# Reading an antibody interface with a DUF6504 protein

Arginine poses a chemical problem for a binder: its charged tip can pair with an acid or donate hydrogen bonds, while its long stem and flat head offer surfaces for packing. This site, on a bacterial DUF6504 domain-containing protein, mixes several arginines with acidic and hydrophobic residues across strands and loops. The binder is an antibody Fv.

Target: MTFETIDEPIEVITYFDKKQMKPIRFRWRDRAYRVAAINGIWYDIKGRNREYHFHVATRESGSFELIYDSGDFVWKLGRVCLDD

Starting antibody: VH: EVQLQQSGPELVQPGASVKISCKTSGYSLIGTLIHWVKQSHGKSLEWIGGIKTRSDKTSYKQSFKDKATLTVDKSSSTAYMELNSLTSEDSAVYYCATNLLDYWGQGTLVTVSA VL: DILLTQSPAILSVSPGERVSFSCRASQSVEVYLHWFQQRINGSPRLLIEYVSHSESGIPSRFSGSGSGTDFTLTINSVESEDIADYYCQQDLDDVTTFGSGTKLEIK

Computed backbone of the complex, before any changes:
Amino acid sequence: MTFETIDEPIEVITYFDKKQMKPIRFRWRDRAYRVAAINGIWYDIKGRNREYHFHVATRESGSFELIYDSGDFVWKLGRVCLDD
Amino acid sequence: EVQLQQSGPELVQPGASVKISCKTSGYSLIGTLIHWVKQSHGKSLEWIGGIKTRSDKTSYKQSFKDKATLTVDKSSSTAYMELNSLTSEDSAVYYCATNLLDYWGQGTLVTVSA
Amino acid sequence: DILLTQSPAILSVSPGERVSFSCRASQSVEVYLHWFQQRINGSPRLLIEYVSHSESGIPSRFSGSGSGTDFTLTINSVESEDIADYYCQQDLDDVTTFGSGTKLEIK
């Protein structure tokens, strides 16, 4: 497994279910990825804000870290495993 | 700029096979999913199946499992669909599309002469 | 297979009217419901993904709503360029299906 740090903004379609935030599709470099499983959720405290980390597997294959900054209301792509 | 370019129209005899190509440019066929869709004249869109290009794993609508075969040649950035044992009911336009159906080819007309 | 039923089969309206397209699923597809436009002699074009999220470049007059089994595509003020067939599509799992389609005509 090879992890690469990307640290780029991404667009994420997110749904809330009983106050849980659930990313379901993200777009990175004009390519859409469907979230197939959320394998881990955790957050860091960043001043008065939280930074939420979602470790996801996609339908198309690969593992991705989706990061939501509650202070700026933006998503970014953290680390990825490209399966090669 | 993402483009899916399909092979040209086919006029074929009943019982024959046809292989339709779908060449991508501006869109890598590594680690994606390519879908194929049928549309008979004046009718709805009908999903045929899809192929996960990393594993070559295929999924098919049940009615197409013995009709269609999906393959990918990553070195030429081309996906293929082969239709076998053609009948007049297979006359249609066939589309390829990217993993979330966000980019589509121009369609390939297949006509099976009676 | 999950069946998607669209009604009515044909919508005939005047320019500027508000129209709604109905899509009903035979079982819940949650939010995995999408809308496509197909103009005559054209390829299908993704309009709305995941019920309500417009694709880039789609006019704001298009909107989507619903959840579970009942879904609606709405055009606030129909324009002549909107003459097309409209399809819903679900991809809850690896097997996807398209709706029966609704043809939009302009009087």
């Amino acid at each position: 497994m090879t992890f690469e740090t990307i640290d780029e903004p991404i667009e994420v379609i997110t749904y809330f279910d009983k106050k849980q935030m659930k990313p379901i599709r993200f777009r990175w470099r004009d390519r859409a990825y469907r979230v197939a499983a959320i394998n881990g959720i955790w957050y860091d405290i960043k001043g008065r804000n939280r930074e939420y980390h979602f470790h996801v597997a996609t339908r198309e294959s690969g593992s991705f870290e989706l990061i939501y900054d509650s202070g700026d209301f933006v998503w970014k792509l953290g680390r990825v495993c490209l399966d090669d | 700029e993402v483009q899916l370019q399909q092979s040209g129209p086919e006029l074929v005899q009943p019982g024959a096979s046809v292989k339709i190509s779908c060449k991508t440019s501006g869109y890598s066929l590594i680690g994606t999913l390519i879908h194929w869709v049928k549309q008979s004249h004046g009718k709805s869109l009908e999903w045929i199946g899809g192929i996960k290009t990393r594993s070559d794993k295929t999924s098919y609508k049940q009615s197409f499992k013995d009709k269609a075969t999906l393959t990918v040649d990553k070195s030429s950035s081309t996906a293929y669909m082969e239709l076998n044992s053609l009948t007049s009911e297979d006359s249609a336009v066939y589309y390829c599309a990217t993993n979330l159906l966000d980019y589509w080819g121009q369609g390939t007309l297949v006509t099976v002469s009676a | 297979d999950i069946l998607l039923t669209q009604s009515p089969a044909i919508l005939s309206v005047s320019p500027g009217e508000r129209v709604s397209f109905s899509c009903r699923a035979s079982q819940s597809v949650e939010v995995y419901l999408h809308w496509f436009q197909q103009r005559i002699n054209g390829s299908p074009r993704l309009l709305i993904e995941y019920v309500s999220h417009s694709e880039s470049g789609i006019p704001s007059r298009f909107s989507g709503s619903g959840s579970g089994t009942d879904f609606t595509l709405t055009i606030n003020s129909v324009e002549s360029e909107d003459i097309a067939d409209y399809y819903c599509q679900q991809d809850l799992d690896d097997v996807t299906t398209f709706g029966s389609g609704t043809k939009l005509e302009i009087k």

All structures and binding changes here are computed, and none has been confirmed by experiment. Numbering runs sequentially along each chain, without an antibody numbering scheme. Each variant is built on and compared with the reference, the best design so far. Mutations come in pairs, so their individual effects remain uncertain.

## The heavy loops and their light-chain neighbours

Q: Are heavy p.Gly31Tyr and p.Leu100Tyr together favourable or unfavourable for predicted binding?

A: Unfavourable. Heavy Tyr31 keeps glycine's backbone hydrogen bond to target Arg31 and adds packing against Leu82. In CDR-H3, Leu100 rests on target Arg25 and Ala32; tyrosine leaves Arg25, lies along Ala32 to Arg34, and hydrogen-bonds to Glu60 and the Arg34 backbone. Neighbouring heavy Asn99 loses its bond to the target Ala32 backbone, so the larger ring may disturb the loop.

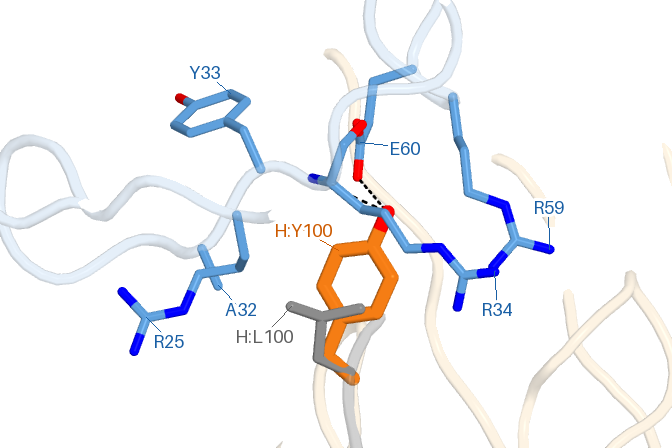
Heavy p.Leu100Tyr near Arg25, Ala32, Arg34 and Glu60, with the old side chain gray, the new one orange and target residues blue. The close-ups each come from a single predicted structure, whose polar contacts are dashed; the text counts only contacts that most of the models share.

Q: Is predicted binding lower or higher after heavy p.Asn99Lys and light p.Tyr50Trp?

A: Much lower. In the reference, heavy Asn99 hydrogen-bonds to target Glu60 and the Ala32 backbone, while light Tyr50 in CDR-L2 lies against target Ile13, Ile24 and Arg25. The variant cannot be placed reliably, so its contacts are unknown. Either larger side chain might crowd its site.

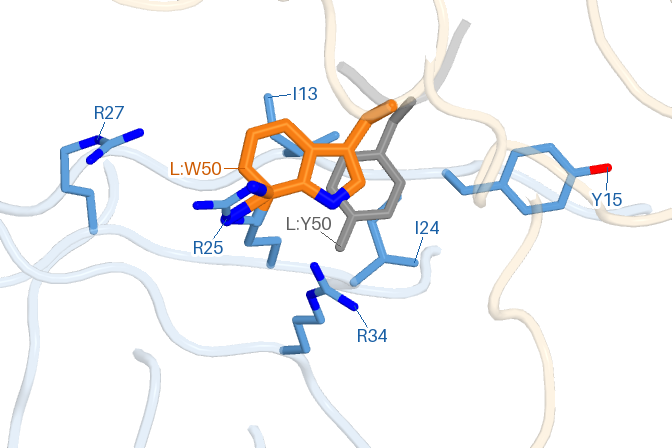
Light p.Tyr50Trp beside target Ile13, Ile24 and Arg25.

Q: What do heavy p.Arg54Glu and light p.Tyr32Ile do to the modelled strength of the complex?

A: They weaken it. Heavy Arg54 in CDR-H2 forms a salt bridge with target Asp84 and a hydrogen bond with Ser61. Glutamate only rests against Ser61 and brings negative charge toward an acidic loop. In CDR-L1, isoleucine loses the packing of light Tyr32 on target Arg34. Either loss could matter.

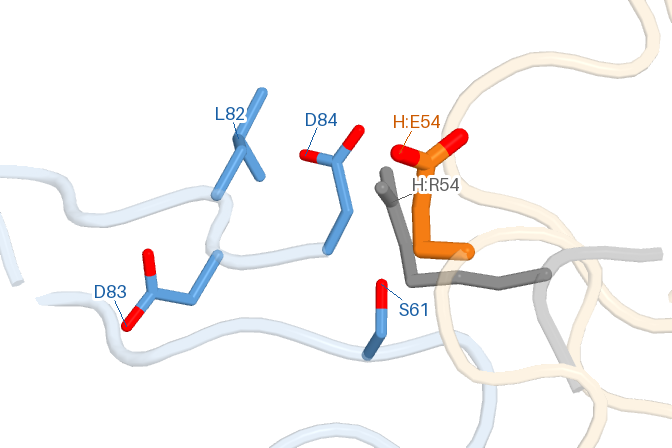
Heavy p.Arg54Glu near target Ser61, Asp83 and Asp84.

Q: What would you expect from heavy p.Thr32Ser with light p.Ser54Leu?

A: Expect roughly unchanged binding. Heavy position 32 in CDR-H1 only grazes target Arg31 and Glu60 with either side chain, and light position 54 has no lasting contact before or after. The starting design remains the reference.

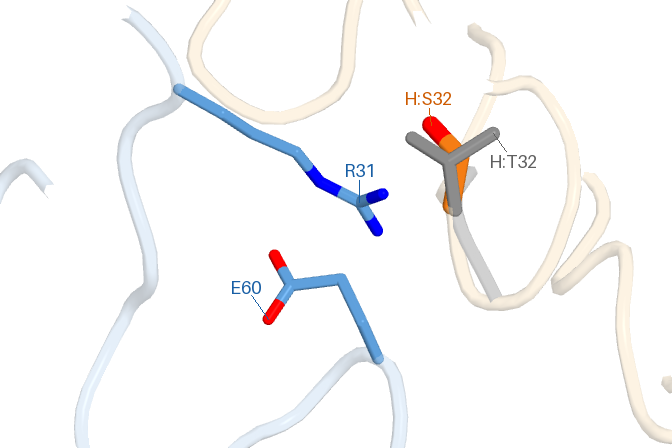
Heavy p.Thr32Ser beside target Arg31 and Glu60.

## Around the target's basic residues

Q: Are heavy p.Asp102Glu and light p.Asp94Glu predicted to be favourable or unfavourable?

A: Favourable, and both are carried forward. Each acid lengthens by one carbon. Heavy Glu102 keeps the salt bridge to target Arg27, whereas light Glu94 in CDR-L3 gives up its bridge to Arg59. Elsewhere, light Glu30 pairs with target Lys22, heavy Leu33 meets Arg59 and heavy Leu100 meets Arg34, although light Asp91 loses its bridge to Arg34. The mutated residues' own contacts do not explain the gain, which may come from this resettling.

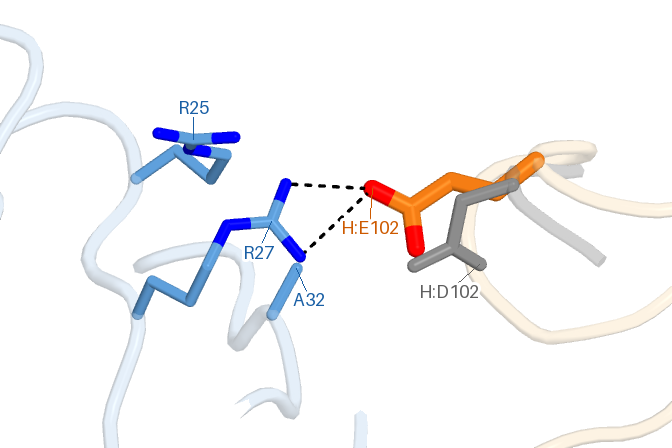
Heavy p.Asp102Glu near target Arg25, Arg27 and Ala32.

Q: Does computed binding end up lower or higher with heavy p.Lys52Gln and p.Asn99His?

A: Far lower. Heavy position 52 stays marginal beside target Arg59, and His99 reproduces asparagine's bonds to target Ala32 and Glu60. However, the bridges from heavy Glu102 to target Arg27 and light Glu30 to target Lys22 disappear. The bulkier ring or the lost charge may shift the fit, but local contacts leave the size of the drop unexplained.

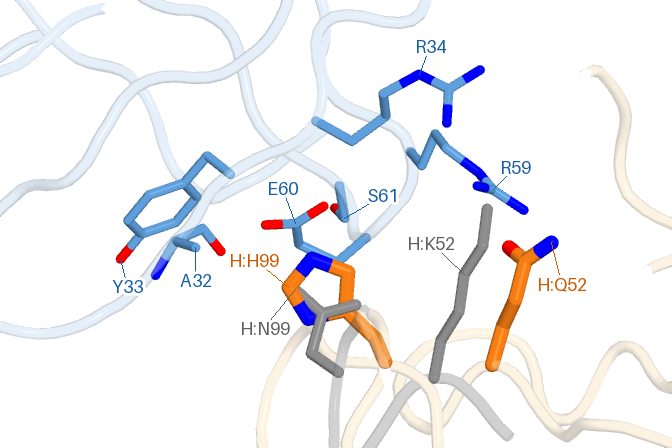
Heavy p.Asn99His and p.Lys52Gln near target Ala32, Arg59, Glu60 and Ser61.

Q: How do heavy p.Thr32Ser and light p.Glu49Gln affect the predicted strength of the complex?

A: They strengthen it, and both join the reference. At light framework position 49, a salt bridge to target Arg25 and packing on Ile13 and Arg25 give way to a hydrogen bond with Arg25. Heavy Ser32 remains peripheral, while heavy Tyr27, Leu33 and Leu100 gain packing on target Arg31, Glu60 and Tyr33, respectively. The serine's earlier neutral showing points tentatively to glutamine, whose uncharged amide may be easier to bury beside an isoleucine.

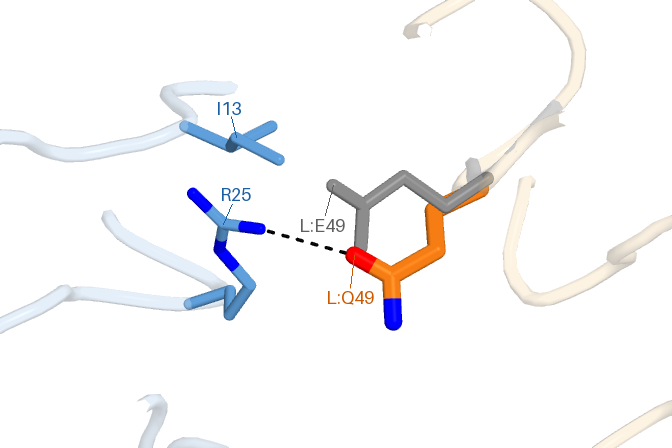
Light p.Glu49Gln beside target Ile13 and Arg25.

Q: What would you expect if light p.Tyr32Asp and p.Asp93Ser were tested against the target?

A: Expect much weaker binding. Light Asp32 forms a salt bridge with target Arg34 but surrenders the ring's packing on Ile24 and Arg34. Light Ser93 loses aspartate's backbone hydrogen bond to target Arg59. The new charge pair seems a poor exchange for these contacts.

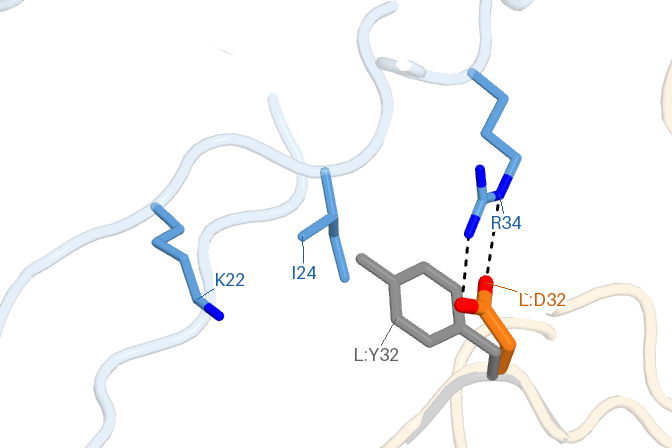
Light p.Tyr32Asp near target Lys22, Ile24 and Arg34.

## The hydrophobic patch and the target's loops

Q: Is light p.Tyr50Ile with p.Leu92Phe favourable or unfavourable in the model?

A: Strongly unfavourable. Light Ile50 still touches target Ile13, Ile24 and Arg25, though a branched side chain may cover them less well than a ring. In CDR-L3, Phe92 keeps leucine's backbone bond to target Arg59 but loses the one to Arg34. Heavy Glu102 also parts from target Arg27, suggesting a wider shift.

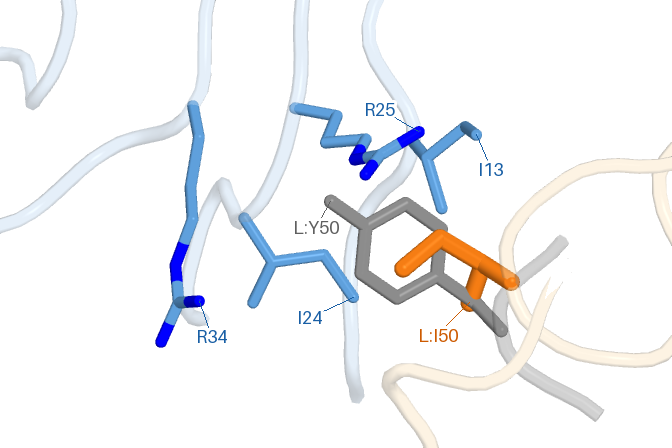
Light p.Tyr50Ile beside target Ile13, Ile24, Arg25 and Arg34.

Q: Is predicted binding lower or higher after heavy p.Leu33Ile and p.Ser55Gly?

A: Lower. Heavy Ile33 packs against target Arg59 and Glu60 as leucine does, and Gly55 loses only a faint touch on target Ser61 and Asp84. Heavy Leu100 slips off target Tyr33. These modest changes give no clear explanation, though glycine may loosen CDR-H2.

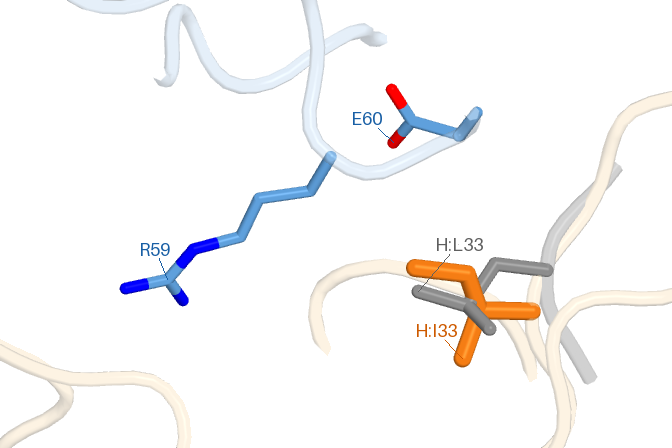
Heavy p.Leu33Ile beside target Arg59 and Glu60.

Q: What do heavy p.Arg54Tyr and light p.Tyr50Leu do to the computed strength of the complex?

A: They weaken it greatly. Heavy Arg54 by now only packs on target Leu82; tyrosine keeps that contact and adds a hydrogen bond to Asp83. Light Leu50 retains target Ile13 and Ile24 but loses Arg25, and heavy Glu102 again leaves target Arg27. Every replacement of light Tyr50 accompanies a large predicted drop, suggesting that its particular shape matters.

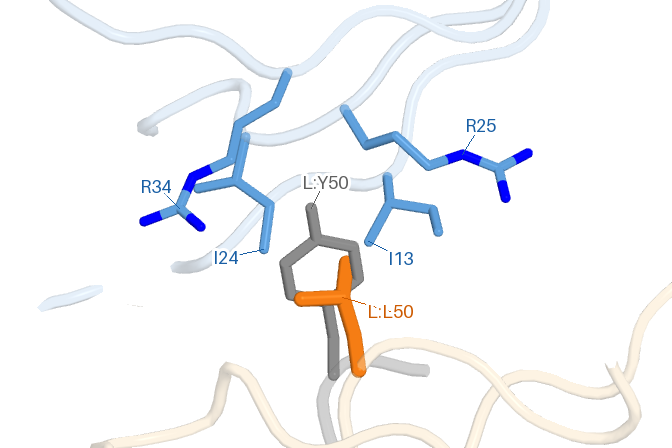
Light p.Tyr50Leu beside target Ile13, Ile24 and Arg25.

## The arginine-rich face

Q: What would you expect from light p.Tyr32Arg together with p.Glu94Arg?

A: Expect far weaker binding. In the reference, light Tyr32 covers target Ile24 and Arg34, and light Glu94 skims Arg59. No dependable arrangement emerges for the variant. Repulsion is a plausible cause, since both mutations add positive charge near target arginines, and the tyrosine's packing surface is removed too.

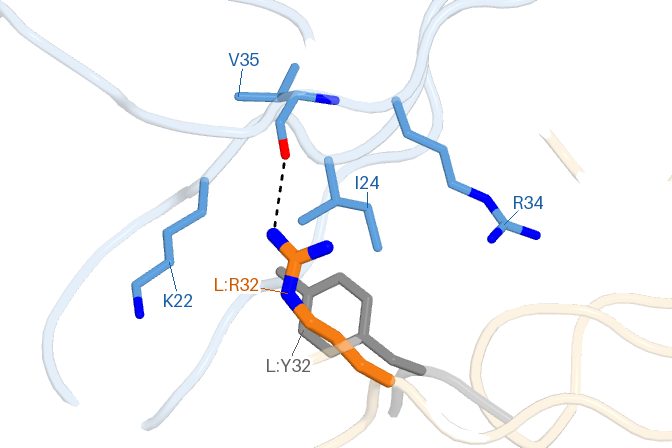
Light p.Tyr32Arg near target Lys22, Ile24 and Arg34.

Q: Are heavy p.Ser32Thr and light p.Glu55Gln favourable or unfavourable for predicted binding?

A: Unfavourable. Light Glu55 in CDR-L2 bridges target Arg25 and Arg27, whereas glutamine holds neither. Restoring heavy Thr32 changes little directly, although the packing gained alongside serine by heavy Tyr27, Leu33 and Leu100 disappears. The lost charge is the more obvious suspect, so an amide that suits light position 49 need not suit position 55.

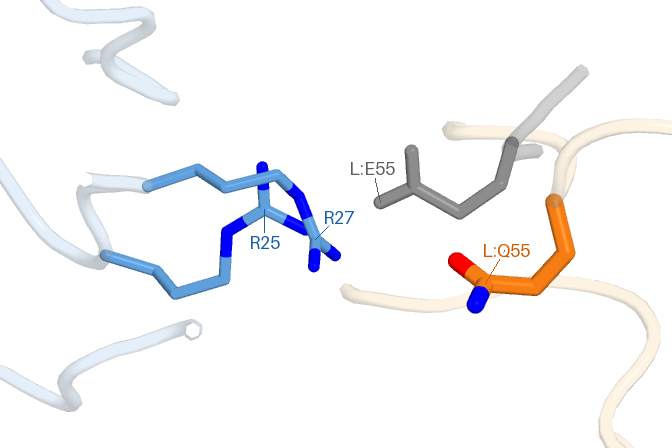
Light p.Glu55Gln beside target Arg25 and Arg27.

Q: Is modelled binding lower or higher with heavy p.Asn99Glu and light p.Leu92Phe?

A: Much lower. Heavy Glu99 gains a salt bridge to target Arg31 but loses asparagine's bond to the Ala32 backbone and its packing on Glu60. Unlike an amide, a carboxylate cannot donate a hydrogen bond, and it may repel target Glu60. Light Phe92 also loses the backbone bonds to target Arg34 and Arg59, so either mutation could be responsible.

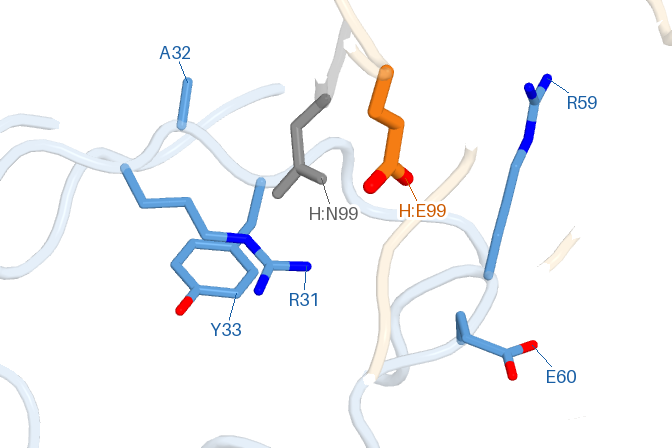
Heavy p.Asn99Glu near target Arg31, Ala32 and Glu60.

Q: What do heavy p.Tyr27Asp and p.Ser32Tyr do to the predicted strength of the complex?

A: They strengthen it, and both are kept. In CDR-H1, Asp27 replaces tyrosine's packing on target Arg31 with a salt bridge, while Tyr32 packs on that arginine where serine only brushes it. The pair plausibly works by supplying a charge partner while preserving an aromatic contact.

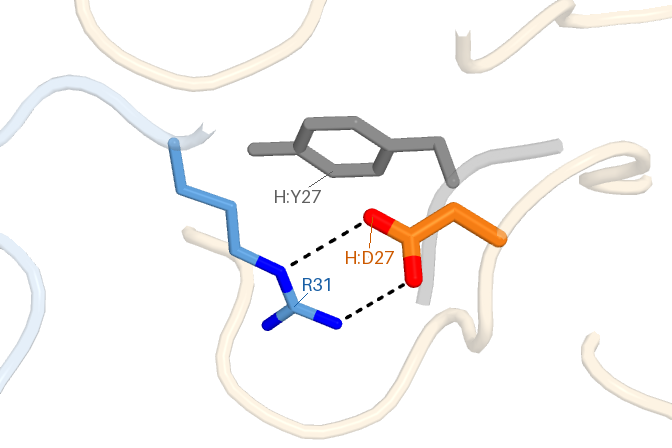
Heavy p.Tyr27Asp beside target Arg31.

## What the target asks of a binder

The best design carries heavy p.Tyr27Asp, p.Thr32Tyr and p.Asp102Glu with light p.Glu49Gln and p.Asp94Glu. It is predicted to bind far better than the starting antibody, and its interface is modelled with confidence.

Final antibody: VH: EVQLQQSGPELVQPGASVKISCKTSGDSLIGYLIHWVKQSHGKSLEWIGGIKTRSDKTSYKQSFKDKATLTVDKSSSTAYMELNSLTSEDSAVYYCATNLLEYWGQGTLVTVSA VL: DILLTQSPAILSVSPGERVSFSCRASQSVEVYLHWFQQRINGSPRLLIQYVSHSESGIPSRFSGSGSGTDFTLTINSVESEDIADYYCQQDLDEVTTFGSGTKLEIK

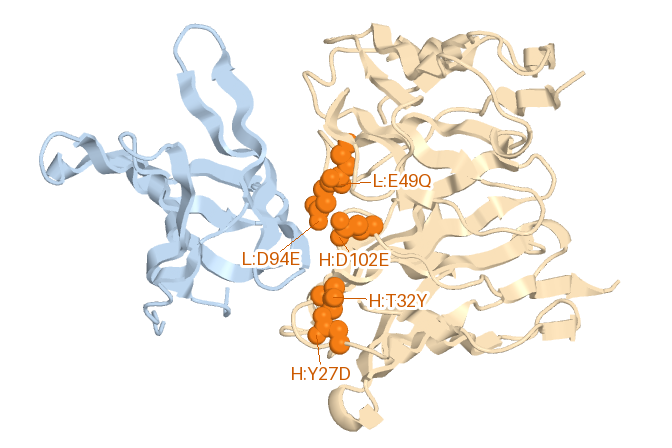
The whole final complex, with the target pale blue, the binder pale orange and side chains that differ from the start as orange spheres.

The predictions favour meeting this target's arginines with both acids and packing surfaces. Heavy Asp27 and Tyr32 share target Arg31, light Asp91 and Tyr32 share Arg34, and light Glu55 and heavy Glu102 supply charge to the Arg25 and Arg27 patch. Light Tyr50 covers target Ile13, Ile24 and Arg25, with neutral light Gln49 beside it.

At the centre, they favour the small amide of heavy Asn99 against the target Ala32 backbone, flanked by heavy Leu33 and Leu100. Light Asp91, Leu92 and Asp93 add backbone bonds around target Arg34 and Arg59.

With the caution that paired mutations share their outcomes, the predictions argue against replacing light Tyr32, light Tyr50 or heavy Asn99, putting phenylalanine at light 92, or neutralising light Glu55. They also discourage positive charge near the target's arginines and an acid facing its Asp83 and Asp84. A new salt bridge looks most useful when the surrounding packing and backbone bonds survive.